# A helical minibinder against a pentapeptide repeat protein

The target was a pentapeptide repeat-containing protein from Anaerolineae, possibly a single domain of it.

Target sequence: MQLTREEIIATIKLAHRNGEVPNLRQADLWWINLNETNLQGIDLSQAYLRRADLSRANLQGTLLTEADLSGANLSGANLRHAELSRADLHEADLRQADLRETDLRGVNLRRAKYNDATLWPANFEPDQMDTIYDSEPGYAFS

Starting binder: MSLLEKLKEIADDIEEEIKEKLPNNADEYVDKFYKQGNKEYPKFLKSPGSEEEIVKDFEEYAQRILEEFEKEDQ

Predicted complex (target, then binder):
């Protein structure tokens, strides 16, 4: 069963009130709209986020280990300190995303889009990952 | 099959139709389908109708978008 945007926001608020880390592990969030949403520090490990709109979302420190983000719109998202190891980002839109200090070990970036405004972790070389450079800005449909 | 799985199947069918009918720009149109539809998809989940009505309405919506892409691509 899929949670709505409103239910996710309510889950986050409740966990914060209880002093807990919001837990959305393995949630089925296919094609969900979470643009501009504050998702800082939540647990989305192994979540199904294929084609989700996460444009300009705050994903700082979010646990996304082994998440399926294939085709997701992450343009303009703040992913600083996120845990993306072994996540599937193939065909994701990462234009203007901030990936500094992100754990990208084992990530699938095949055909993911980026531009000059995409900020990568130190010593990361996106052109060696079968990515697509696309100078046009993301956010289109936000 | 659950409602969500039925909607995923309709989206998969649209992706296949785009690749078949619009092969020169298939990747662009698939991306456009999902990005344009992202605002519309949650409205279907919030509909007060039965699951059968929701599936039918989403299928009609998806077919209209494909027809628009076919006109645009010519």

The binder's three helices sat against loops of the target. Helix 1 packed on target Trp30 and formed salt bridges to Asp28 and Arg50. Helix 2, joined by Phe58 of helix 3, gathered around target Trp31 and also reached Arg51 and Arg111.

All structures were modelled, and every statement about binding is a prediction drawn from those models, not a measurement. Each design was made from the best so far, the incumbent, and compared with it. Substituted residues always belong to the binder, and their contact partners to the target.

## Helix 2 and the tryptophan loop

The first design changed Asn38 to Trp and Tyr41 to Lys. Asn38 had hydrogen-bonded to the target's Trp31 backbone and to Asn33, while Tyr41 had packed on both tryptophans and hydrogen-bonded to Gln2. Predicted binding was much weaker, and no reliable pose emerged. A bulky ring at a small polar site and a charge against aromatic surface were both plausible causes.

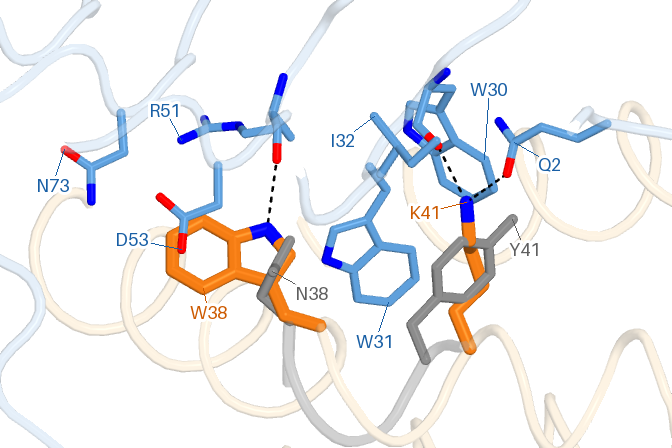
Asn38 to Trp and Tyr41 to Lys near target Trp30 and Trp31, with old side chains gray, new ones orange and target residues blue. The close-ups each come from a single predicted structure, whose polar contacts are dashed; some don't hold up in repeat predictions, and the text doesn't count them.

Next, Asn38 to Lys was paired with Lys46 to Glu, at a position that only grazed target Glu6. The calculation strongly disfavored the pair and could not place the binder with confidence. Lysine lacks the amide that had met the target backbone, and may have been repelled by target Arg51.

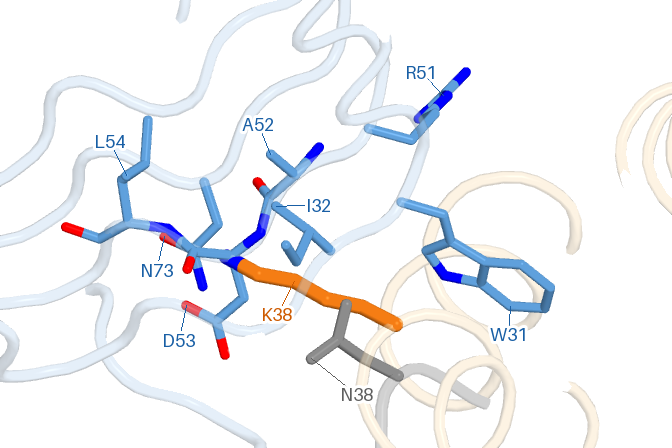
Asn38 to Lys, laid onto the earlier pose, near target Trp31 and Arg51.

Asn38 to Gln and Tyr41 to Leu revisited the two residues beside target Trp31. Predicted binding was essentially unchanged, and the incumbent stayed. Gln38 hydrogen-bonded to the backbone of target Trp31 and Ile32, and Leu41 packed on both tryptophans without the bond to Gln2. An amide and a nonpolar cover for the rings apparently sufficed.

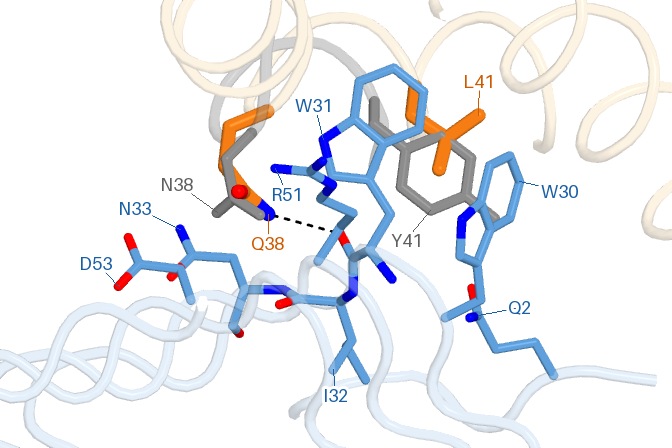
Asn38 to Gln and Tyr41 to Leu beside target Trp30, Trp31 and Ile32.

Another design combined Lys8 to Phe, Asp31 to Lys and Phe33 to Met. Lys8 had paired with target Asp28 and lain on Trp30, Asp31 had paired with Arg51, and Phe33 had packed on Trp31. It was expected to be a far weaker binder and had no dependable pose. Removing the salt bridges and facing Arg51 with a positive charge probably contributed.

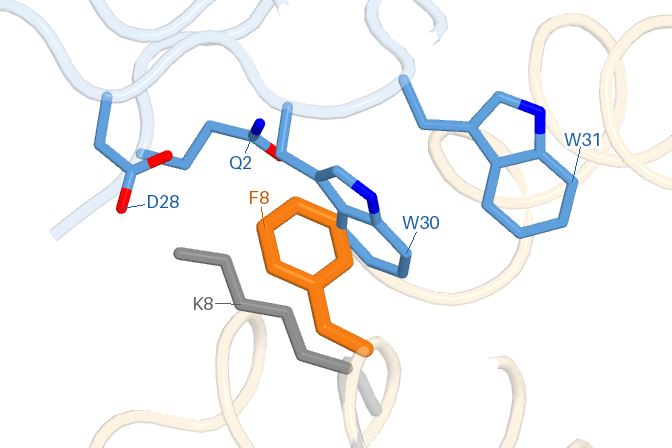
Lys8 to Phe, laid onto the earlier pose, near target Asp28 and Trp30.

Phe33 to Leu and Asn38 to Ser, both at contacts with target Trp31, came with Gln36 to Ser, which replaced a marginal neighbor of Phe141. Predicted binding fell sharply, leaving the pose uncertain. Serine may have been too short to reach the target backbone, and leucine may have covered Trp31 less well.

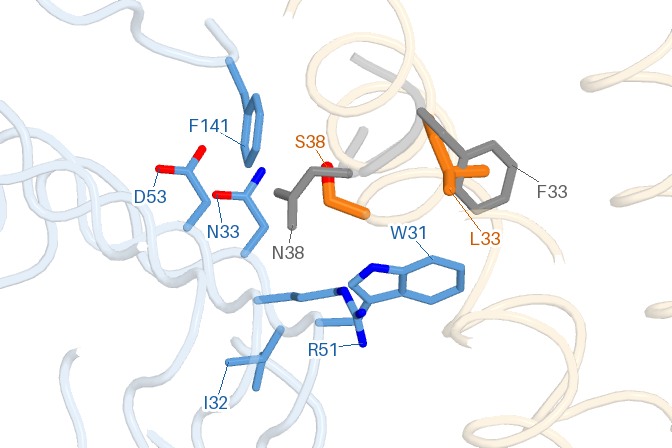
Asn38 to Ser and Phe33 to Leu around target Trp31 and Asn33.

Asp31 to Phe, Gln36 to Lys and Asn38 to Thr then replaced the partners of target Arg51, Phe141 and the Trp31 backbone, respectively. This design was heavily disfavored by the calculation, with no settled pose. The missing acid and amide were likelier causes than the change at peripheral position 36.

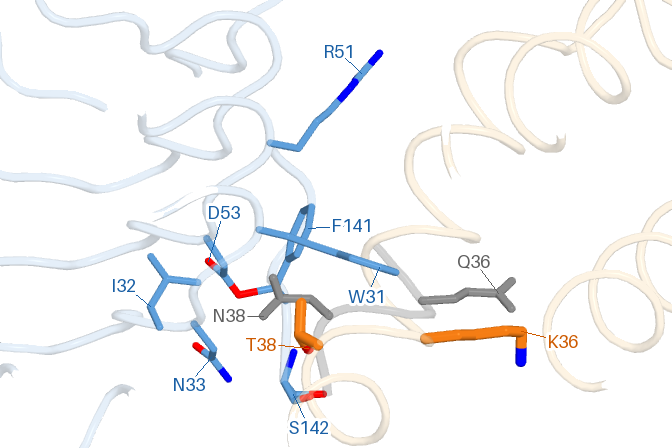
Asn38 to Thr and Gln36 to Lys near target Trp31, Asn33 and Phe141.

Leu4 to Trp, Tyr34 to Trp and Asn38 to Tyr enlarged three side chains. Leu4 had packed on target Gln2, Asp28 and Trp30, Tyr34 on Trp31 and Arg51, and Asn38 on Trp31 and Asn33. Predicted binding was far weaker, and no convincing complex formed. The added bulk may have crowded surfaces already in contact.

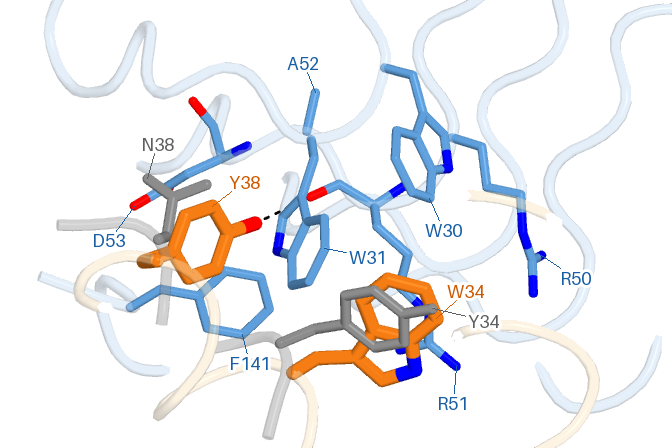
Asn38 to Tyr and Tyr34 to Trp near target Trp31 and Arg51.

Tyr34 to Phe and Tyr41 to Val, beside the target tryptophans, were joined by Lys35 to Arg. Lys35 had packed on target Asn73 and Phe141 and paired with Asp93. The result was expected to be a much weaker binder. Phe34 kept the tyrosine's contacts, but Arg35 only brushed Asn73, Val41 no longer reached Trp30, and binder Asn38 lost its packing on Trp31 and Asn33. Thinner cover of the tryptophans was a possible cause.

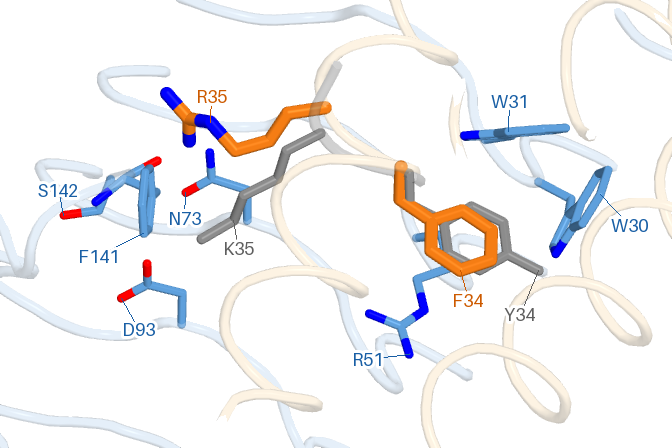
Lys35 to Arg and Tyr34 to Phe near target Trp31, Arg51 and Asp93.

## The surface around target Trp30

Lys8 to Met and Tyr41 to Phe removed the polar tips that had met target Asp28 and Gln2. The calculation strongly disfavored them and gave no trustworthy pose. Since the Gln2 bond had been dispensable with Leu41, suspicion fell on the lost Asp28 salt bridge, though neither substitution was tested alone.

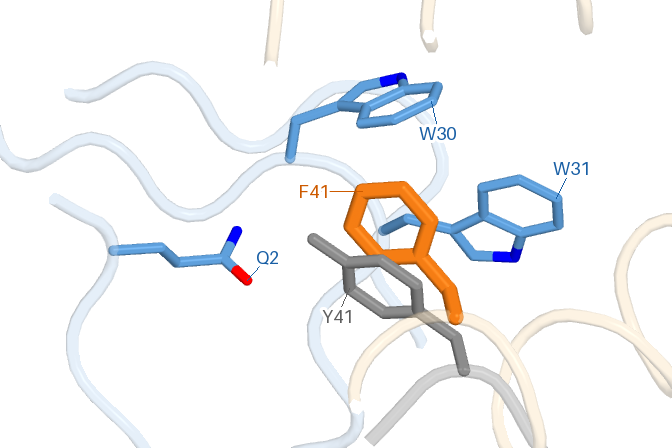
Tyr41 to Phe beside target Gln2, Trp30 and Trp31.

Helix 1 then received Leu4 to Phe, Leu7 to Phe and Glu15 to Phe. Leu4 had packed on target Trp30, Leu7 had just reached it, and Glu15 had paired with Arg50. Predicted binding dropped steeply, and the binder could not be placed reliably. Crowding at Trp30 or the lost charge pair could have been responsible.

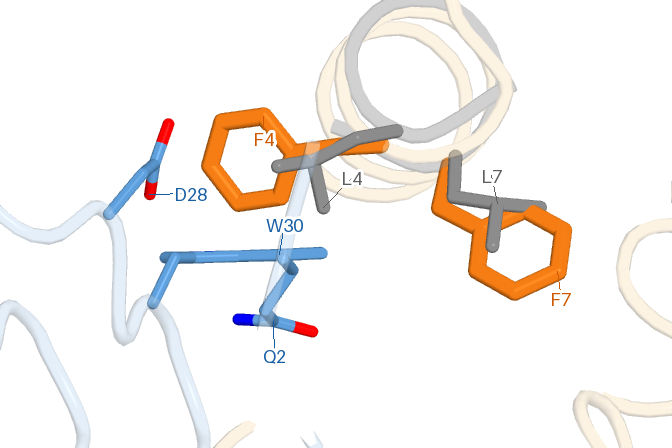
Leu4 to Phe and Leu7 to Phe, laid onto the earlier pose, near target Asp28 and Trp30.

Leu4 to Ile and Lys8 to Asn altered the contacts with target Asp28 and Trp30, while Lys46 to Asp changed the faint one with Glu6. This was expected to be a far weaker binder, and its pose was unresolved. Asparagine offers neither lysine's charge nor its long nonpolar stem, which may have mattered most.

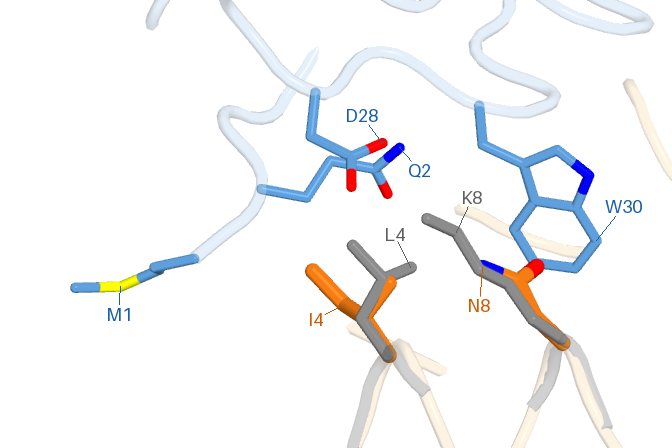
Lys8 to Asn and Leu4 to Ile, laid onto the earlier pose, near target Asp28 and Trp30.

## The rim and the helical core

Lys39 to Tyr and Leu45 to Ser replaced residues in glancing contact with target Ser142 and Gln2. Predicted binding was weaker. Tyr39 found no lasting partner and Ser45 packed on target Thr4, while binder Asn38 and Tyr41 lost their hydrogen bonds to Asn33 and Gln2. These small shifts did not clearly explain the outcome.

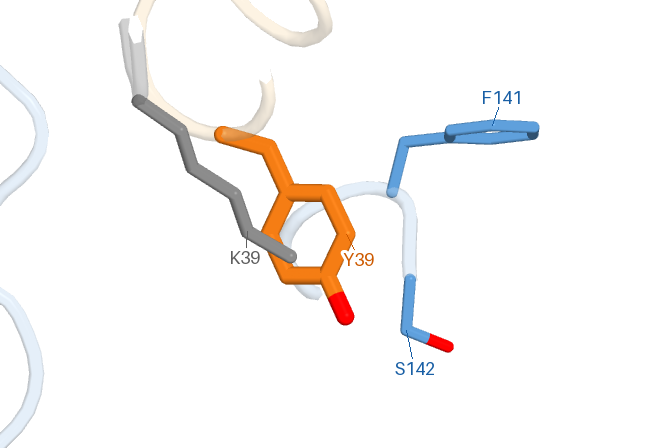
Lys39 to Tyr near target Phe141 and Ser142.

Leu7 to Val came with Phe58 to Tyr. The leucine had skimmed target Trp30, and the phenylalanine had packed on Trp31. The pair was strongly disfavored by the calculation, with no credible pose. A hydroxyl in a nonpolar space, or a valine less suited to a helix, might have disturbed the packing.

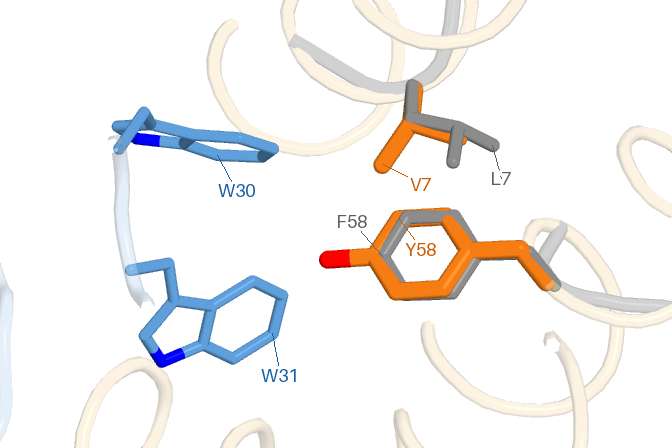
Phe58 to Tyr and Leu7 to Val, laid onto the earlier pose, beside target Trp30 and Trp31.

Tyr34 to Glu and Asn38 to Trp replaced neighbors that had each packed on and hydrogen-bonded to target Trp31. Predicted binding was much weaker, and no pose was dependable. Trp38 had accompanied such a result before, so the glutamate could not be judged separately.

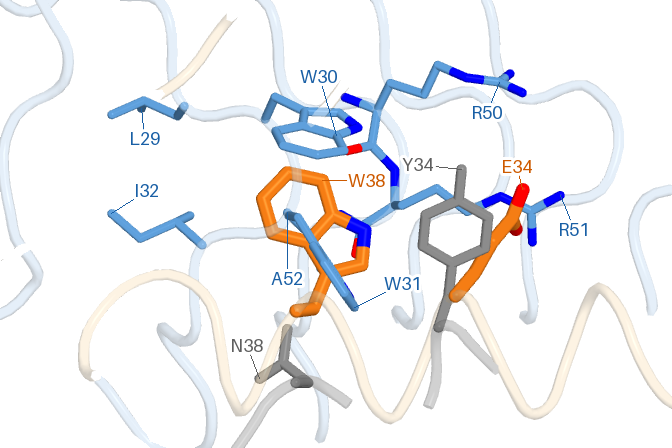
Asn38 to Trp and Tyr34 to Glu, laid onto the earlier pose, near target Trp31 and Arg51.

Tyr41 to Val, at the contact with both target tryptophans, was combined with Glu9 to Lys and Ile54 to Thr, at positions with no persistent target contact. The design was expected to be a much weaker binder and yielded no reliable complex. Valine may again have been too short, and Thr54 may have loosened the binder's own fold.

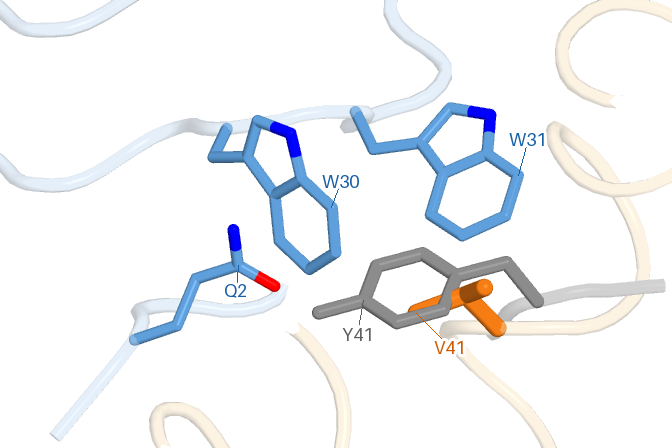
Tyr41 to Val beside target Gln2, Trp30 and Trp31.

Lys8 to Leu, Asn38 to Ser and Lys46 to Leu replaced the partners of target Asp28, the Trp31 backbone and, marginally, Glu6. The calculation heavily disfavored them and left the pose in doubt. This agreed with earlier designs lacking either the charge at 8 or the amide at 38.

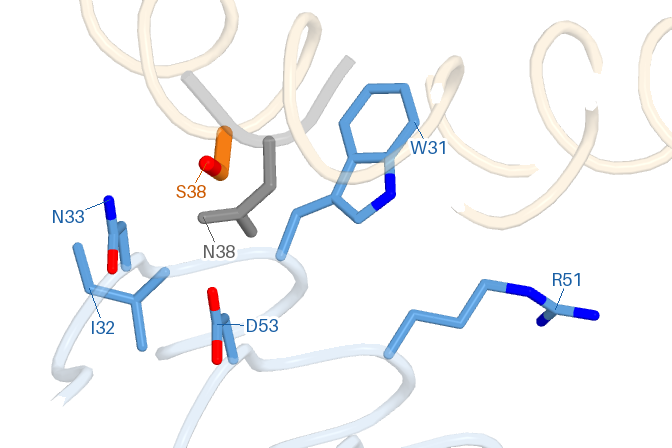
Asn38 to Ser near target Trp31 and Asn33.

## The flanks of helix 2

Lys32 to Glu and Lys39 to Glu reversed two charges. Lys32 had no regular target partner, and Lys39 only grazed Ser142. Predicted binding was stronger, and this design became the incumbent. Neither glutamate held a steady contact, so the contacts gave no direct explanation. Elsewhere, binder Asp31 gained a salt bridge to target Lys113, Leu7 packed on Trp30 and Lys8 on Tyr48, while Lys35 lost its pairing with Asp93. A more negative helix may have suited the target's nearby arginines and lysine.

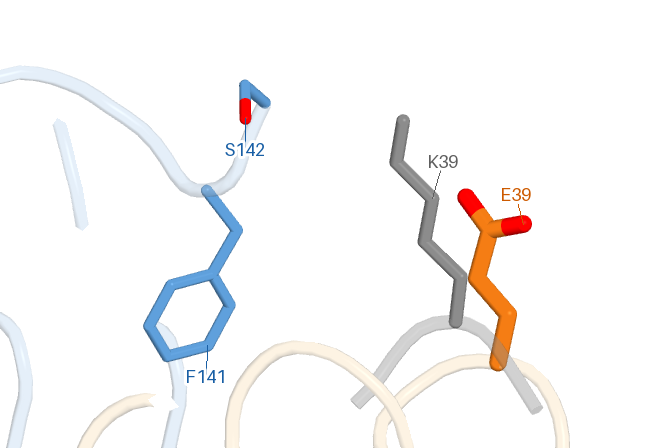
Lys39 to Glu near target Phe141 and Ser142.

With both glutamates retained, the next design changed Tyr34 to Asn, Tyr41 to Leu and Gly49 to Lys. Tyr34 had packed on target Trp31 and Arg51, Tyr41 had covered both tryptophans, and Gly49 lay in a loop without target contacts. The calculation favored it, and it replaced the incumbent. Asn34 hydrogen-bonded to Trp31 and still packed on Arg51, Leu41 covered both rings, and Lys49 found no partner. Binder Ala11 now reached Trp31 and Asp12 paired with Arg50, although Asp31 let go of Arg51. Smaller side chains may have let helix 1 settle closer, but no single substitution could be credited.

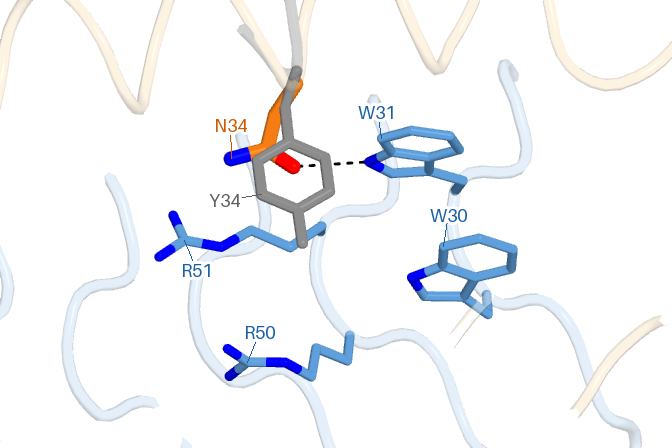
Tyr34 to Asn beside target Trp31 and Arg51.

## The whole interface

That design was the best overall, carrying Lys32 to Glu, Tyr34 to Asn, Lys39 to Glu, Tyr41 to Leu and Gly49 to Lys. Its predicted binding was far stronger than that of the start, and its interface was modelled with confidence.

Final binder: MSLLEKLKEIADDIEEEIKEKLPNNADEYVDEFNKQGNEELPKFLKSPKSEEEIVKDFEEYAQRILEEFEKEDQ

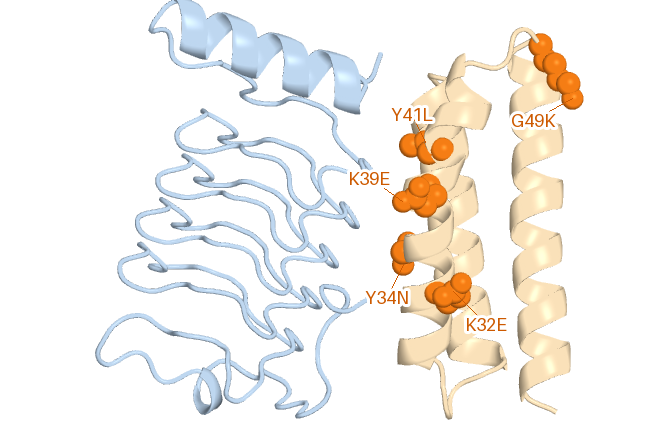
The final complex, with the target pale blue, the binder pale orange and side chains differing from the start as orange spheres.

The predictions favored a close nonpolar cover for target Trp30 and Trp31, supplied by binder Leu4, Leu7, Ala11, Phe33, Leu41 and Phe58. They favored an amide at 38 to meet the target backbone, and a long, positive lysine at 8 for Asp28. Asn34, hydrogen-bonded to Trp31, belonged to the best combination.

Around this center, the calculation favored acids facing the target's basic residues. In the final model, binder Asp12 and Glu15 paired with Arg50, Glu15 with Arg51, Asp27 with Arg111 and Asp31 with Lys113. Glutamates at 32 and 39 were favored together, and Glu39 hydrogen-bonded to target Asn33 in that model.

The predictions argued against replacing Lys8, losing the amide at 38 or the acid at 31, shortening position 41 to valine, and forcing larger rings against the tryptophans. Because every substitution was tried in combination, these preferences remained inferences.